The surface covered by the nanobody was largely helical, a glutamate-rich stretch flanked by aromatic and arginine side chains on an HTH cro/C1-type domain-containing protein from Anaerostipes. All structures and binding effects described here were predicted by computer, and none was measured at the bench.

Target sequence: MRIFLWEIREEQGYSLRNLEKYTGISHMHIYDIERGLVSPTLEEIEKLAGVMRISPYRLFDFRPGIQVNQAN

Starting nanobody: EVQLVESGGGLVQPGGSLRLSCAASGGTSTIYVMGWFRQAPGKEREFVAAISLRSGNAAYADSVKGRFTISADNSKNTAYLQMNSLKPEDTAVYYCAKYRLGRVSDWGQGTLVTVSS

A model of the two together, with the target as the first chain:
Amino acid sequence: MRIFLWEIREEQGYSLRNLEKYTGISHMHIYDIERGLVSPTLEEIEKLAGVMRISPYRLFDFRPGIQVNQAN
Amino acid sequence: EVQLVESGGGLVQPGGSLRLSCAASGGTSTIYVMGWFRQAPGKEREFVAAISLRSGNAAYADSVKGRFTISADNSKNTAYLQMNSLKPEDTAVYYCAKYRLGRVSDWGQGTLVTVSS
Repeated sequence: MRIFLWEIREEQGYSLRNLEKYTGISHMHIYDIERGLVSPTLEEIEKLAGVMRISPYRLFDFRPGIQVNQAN
Repeated sequence: EVQLVESGGGLVQPGGSLRLSCAASGGTSTIYVMGWFRQAPGKEREFVAAISLRSGNAAYADSVKGRFTISADNSKNTAYLQMNSLKPEDTAVYYCAKYRLGRVSDWGQGTLVTVSS
């Protein structure tokens, strides 16, 4: 799984605390998800994608073997 | 279509410093995130750093943390990469990148950085 959460969050102008406010997911947990330190649950993916009004597949790419442009 | 022009590459001794610049011109969309990637001979292109032009927040690859600093000048649509404490393993072609929807949408032509005695 490739993670693009930091890039999209920064493009849209959300802080980690803004996302916590709107999703109920701890900003520390969102940070760990962005860095690939923990895997998000399907519910967390749905909440993040819903608040950011973007496809969950844009935030998280599940295609194996594809190198992605990911910031850490 | 945006054009990305890198500058500042060159030959430097180990422990030295270089500053890369990338100016973005053209295109019709506001640029919110810019970054740098690099590709060493025989290796895949790898992420180095990115910066939000909105917030000034930056992200770095673990291999460059503490040595490289990315910055930006929004008024010029320009990103800078200050590279300190350079090592031979930093030798690569460095590419500027502009992001859209979480992916790189445009690449520069690259600037060569060689770190050698």

Residues are numbered sequentially along each chain, without an antibody numbering scheme. At the outset, the nanobody's CDR1 rested against target E10 and E11, CDR2 hydrogen-bonded to E10 and touched W6, and CDR3 reached E7, E11, F4 and R58. Each design was built on the baseline, the best sequence up to that point, and compared with it. Changes always refer to the nanobody.

The first design combined Y32R, A59F and L101G, and predicted affinity rose. In CDR1, R32 lay against target E11 as the tyrosine had. In CDR2, A59 had reached only target W6, whereas the larger phenylalanine also covered E34 and R35. In CDR3, G101 kept the backbone hydrogen bond to target E11 and added another to R58. This design alone could not apportion the credit, and all three changes entered the baseline.

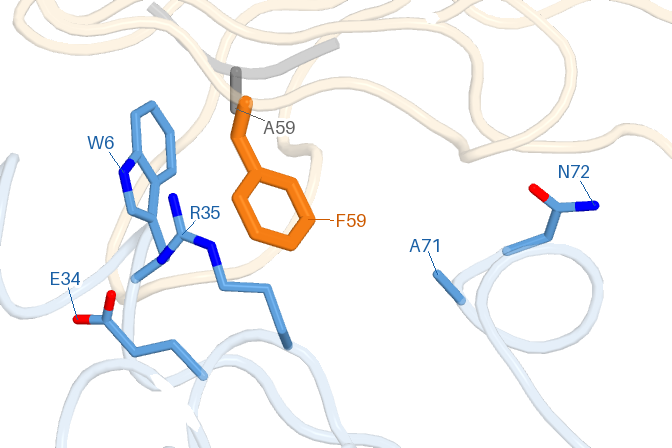
A59F is shown near target W6, E34 and R35, with the old side chain gray, the new one orange and target residues blue. Here and below, any dashes link polar atoms that lie close in one sampled model; a bond that most other predictions lack is treated as absent in the text.

With G102N in CDR3, predicted affinity fell sharply. The glycine's backbone had hydrogen-bonded to target E11, but the variant could not be placed reliably on the target. Glycine needs little room and adopts backbone angles that most residues resist, and either property may have mattered here.

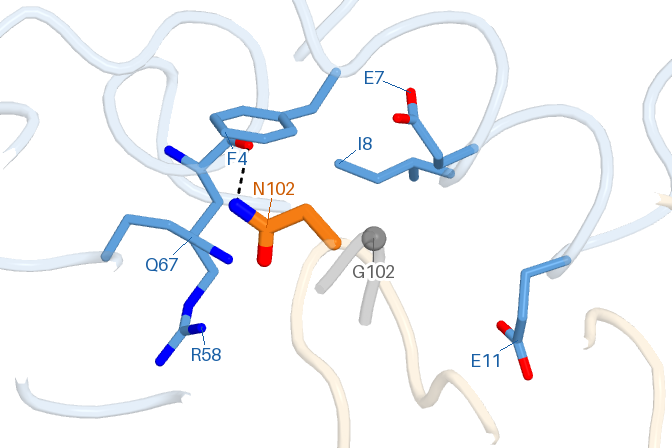
G102N is shown with target E7, I8, E11 and R58.

R103E, next along the loop, also brought a steep fall in predicted affinity. The arginine had rested on target F4 and R58 and hydrogen-bonded to the backbone of Y57 and R58. Glutamate might seem a better neighbour for the positive R58, yet no dependable binding position emerged. Arginine's reach and hydrogen-bond donors probably outweighed the cost of like charges.

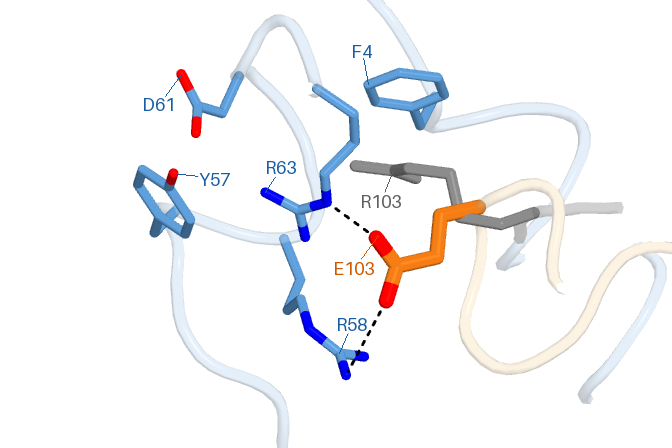
R103E is shown beside target F4, Y57 and R58.

Predicted affinity rose with V33I in CDR1. The baseline's valine touched target W6, E10 and E11, while isoleucine touched W6, E7 and E11. Its extra carbon plausibly fitted better between the tryptophan and the glutamates, whose side chains offer nonpolar surface below their charged tips. I33 was carried forward.

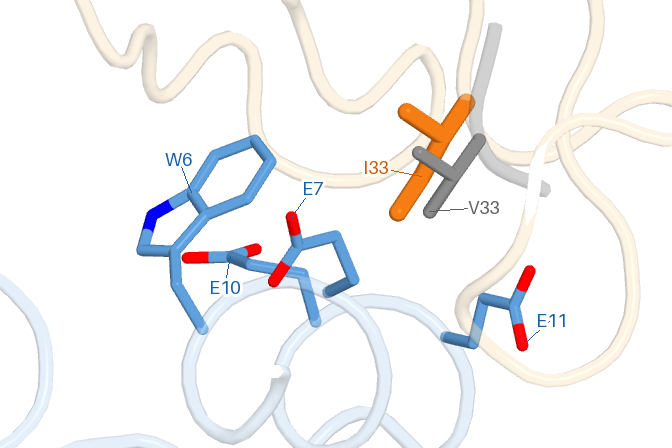
V33I is shown among target W6, E7, E10 and E11.

Y99W in CDR3 left predicted affinity about level. Tryptophan lay against target E7 just as tyrosine had, so the larger ring seemed tolerated without adding anything. The baseline kept Y99.

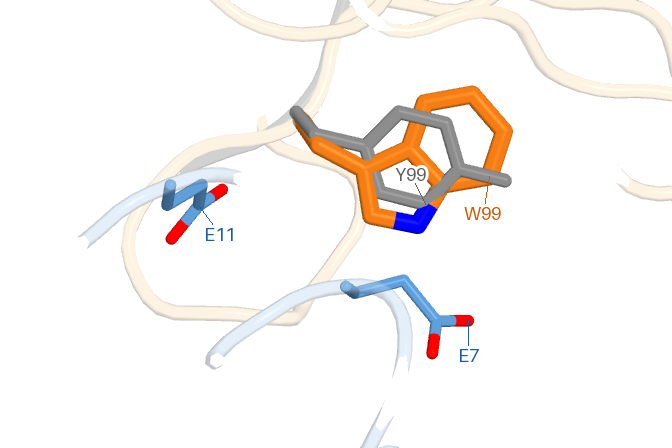
Y99W is shown near target E7 and E11.

Y99F sent predicted affinity far down. Phenylalanine still touched target E7, although nanobody R54 lost its contact with target G13, and these contacts hardly explain so large a fall. Tyrosine and tryptophan both carry a hydrogen-bond donor that phenylalanine lacks. That could matter beside a glutamate, though no such bond to the target was seen.

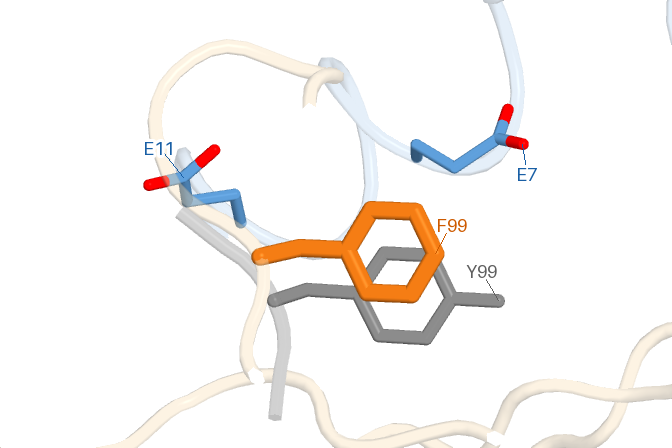
Y99F is shown near target E7 and E11.

When I33T, S55P and G101N were made together, predicted affinity fell heavily. The model found no convincing complex. Threonine put a polar group where I33 had met target W6, proline removed the hydroxyl of S55, a CDR2 residue bonded to target E10, and asparagine replaced a glycine whose backbone held target E11 and R58. Any of these could have been responsible.

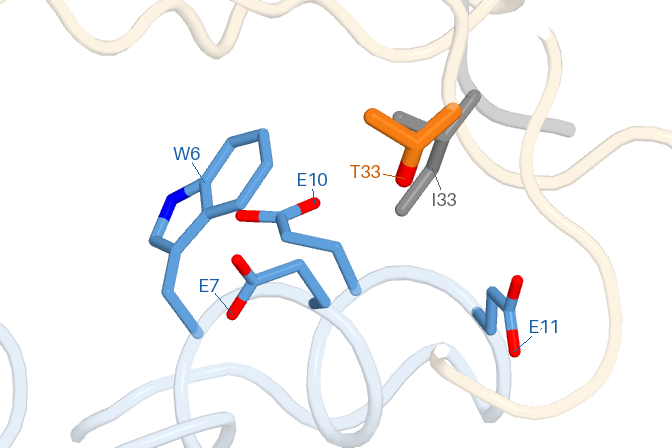
I33T is shown near target W6, E7, E10 and E11, with the variant laid onto the earlier design's pose.

R100K in CDR3 made little difference to predicted affinity. In this baseline, the arginine only grazed target E11 and R58, and lysine only grazed E11. Exchanging one positive side chain for another apparently mattered little at so marginal a contact, and R100 stayed.

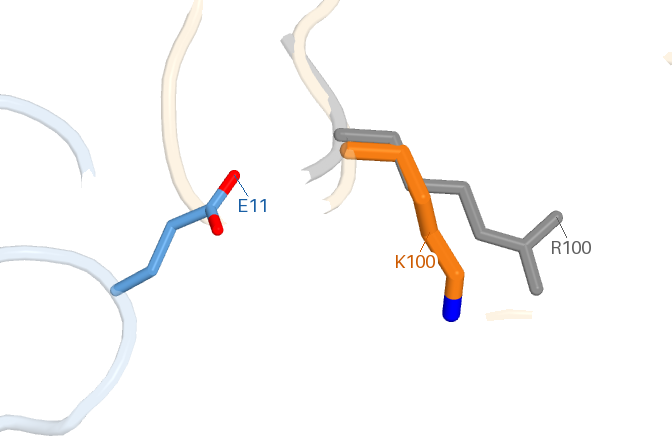
R100K is shown beside target E11.

Predicted affinity also held steady with G101R. The backbone hydrogen bonds to target E11 and R58 survived, even with a new positive charge close to R58. This position seemed to work through its main chain, leaving some freedom in the side chain. The baseline retained glycine.

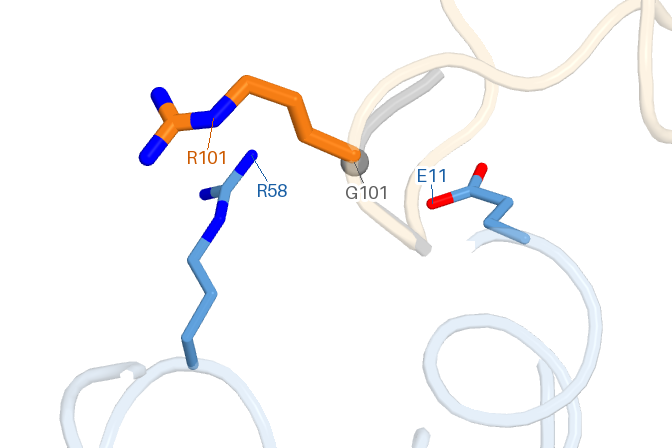
G101R is shown with target E11 and R58.

The combination of A50V, N57G and G102S produced a large fall in predicted affinity. In CDR2, valine placed a branched side chain where A50 had touched target W6, and glycine removed the amide of N57, which had hydrogen-bonded to target E10. Serine displaced the glycine bonded to target E11. The resulting complex was too uncertain to interpret. The earlier G102N result made position 102 a suspect, but its role was not isolated.

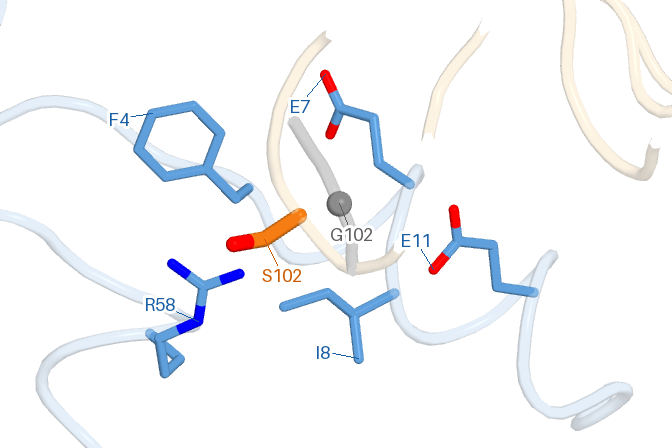
G102S is shown near target E7, I8, E11 and R58, with the variant laid onto the earlier design's pose.

With Y99M, predicted affinity fell a long way. Methionine still touched target E7, but the nanobody shifted. Its G102 lost the hydrogen bond to target E11, and its R103 lost both the contact with F4 and the bond to the R58 backbone. This suggested that the tyrosine helped position the rest of CDR3 in a way a flexible chain could not.

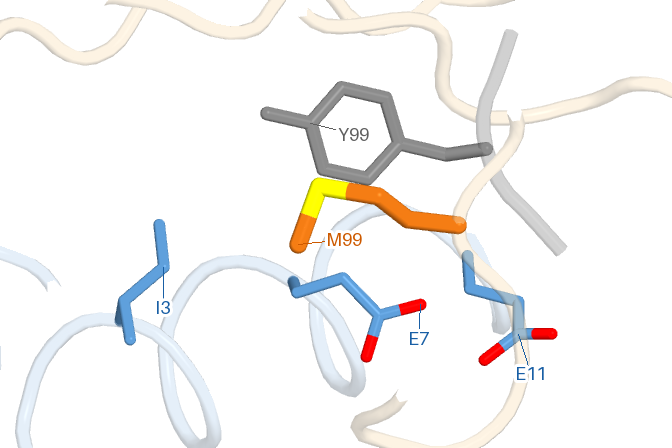
Y99M is shown near target I3, E7 and E11.

I33Y caused predicted affinity to fall steeply. Isoleucine had nestled against target W6, E7 and E11, whereas the tyrosine variant had no reliable placement. A site that accepted valine and preferred isoleucine was probably too cramped for an aromatic ring.

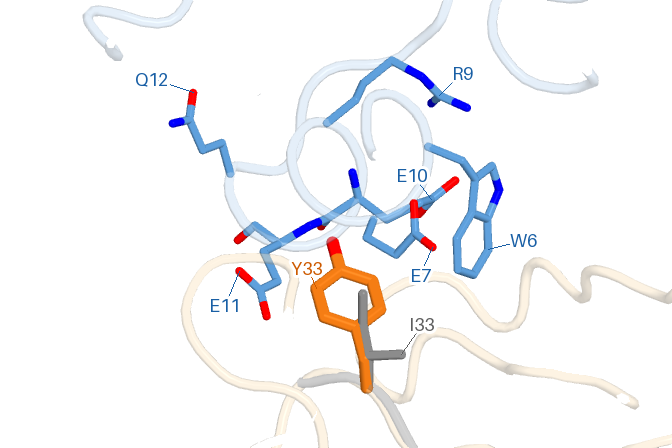
I33Y is shown among target W6, E7, E10 and E11, with the variant laid onto the earlier design's pose.

A50M in CDR2 made predicted affinity rise. Alanine had touched only target W6, while methionine extended to E7 as well. Its long, unbranched side chain likely filled spare room along the tryptophan. M50 joined the baseline.

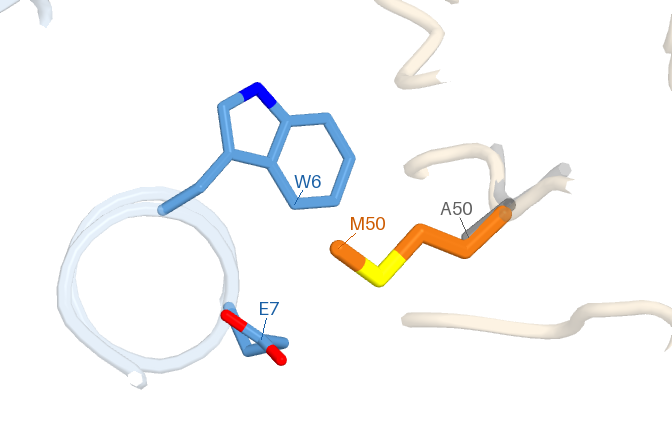
A50M is shown against target W6 and E7.

Predicted affinity fell when F59A restored the original alanine. Contact with target W6 remained, but those with E34 and R35 disappeared. This reversion isolated one change from the first design and showed that the phenylalanine contributed, presumably by covering more of the target. F59 was kept.

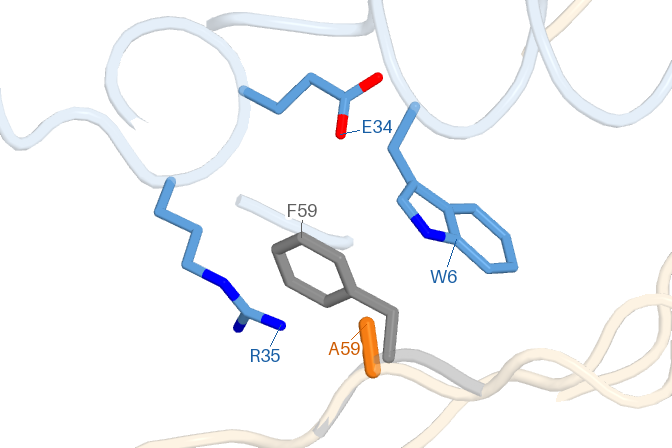
F59A is shown near target W6, E34 and R35.

A design carrying I33K, S52V and R103Q fell far below the baseline in predicted affinity. Lysine brought a charge to the spot beside target W6, valine removed the hydroxyl of S52, a CDR2 residue bonded to target E10, and glutamine shortened the side chain that had reached target F4 and R58. No trustworthy complex was obtained, and the three effects could not be separated.

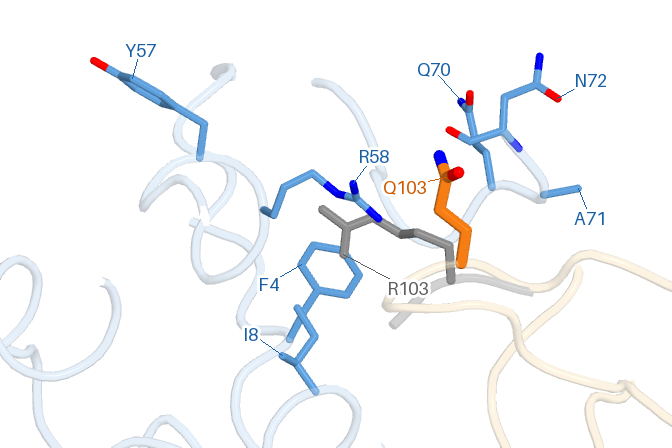
R103Q is shown near target F4, Y57 and R58, with the variant laid onto the earlier design's pose.

Y99L led to a deep fall in predicted affinity. Leucine still touched target E7, and nanobody I33 gained contact with E10. However, the backbone bond from G102 moved from target E11 to E7, and R103 let go of F4 and the R58 backbone. As with methionine, touching E7 seemed insufficient to keep CDR3 in place.

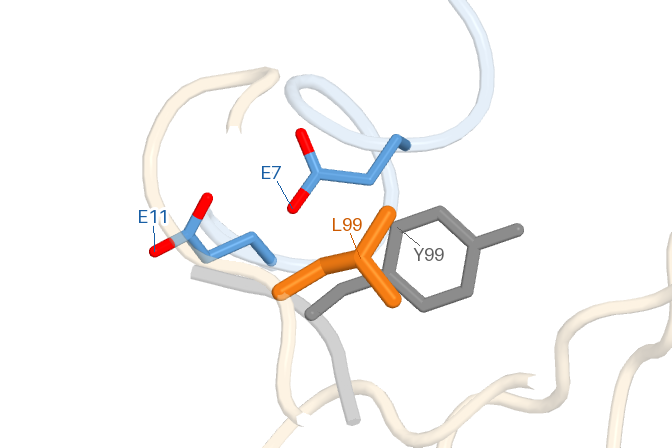
Y99L is shown near target E7 and E11.

The best design overall carried Y32R, V33I, A50M, A59F and L101G. Its predicted affinity was far above that of the starting nanobody, and its interface was modelled with confidence.

Final nanobody: EVQLVESGGGLVQPGGSLRLSCAASGGTSTIRIMGWFRQAPGKEREFVAMISLRSGNAFYADSVKGRFTISADNSKNTAYLQMNSLKPEDTAVYYCAKYRGGRVSDWGQGTLVTVSS

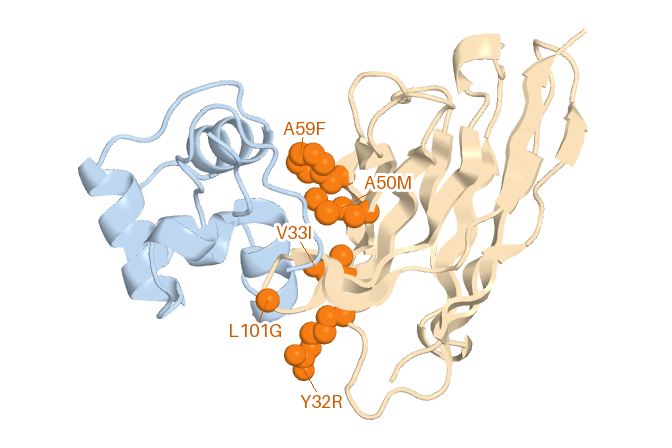
The whole final complex is shown with the target pale blue, the nanobody pale orange and side chains that differ from the start as orange spheres.

For this target, the predictions favored well-fitted nonpolar side chains around its W6: isoleucine at nanobody position 33, methionine at 50 and phenylalanine at 59. They retained the small polar S52, S55 and N57 around target E10, though these were changed only in combinations. In CDR3, they favored tyrosine or tryptophan at 99, glycine at 102 to meet target E11, and arginine at 103 against target F4 and R58. Position 100 tolerated lysine, and 101 tolerated arginine while keeping its backbone bonds. The choices to avoid, by these predictions, were tyrosine at 33, alanine at 59, phenylalanine, methionine or leucine at 99, asparagine at 102 and glutamate at 103.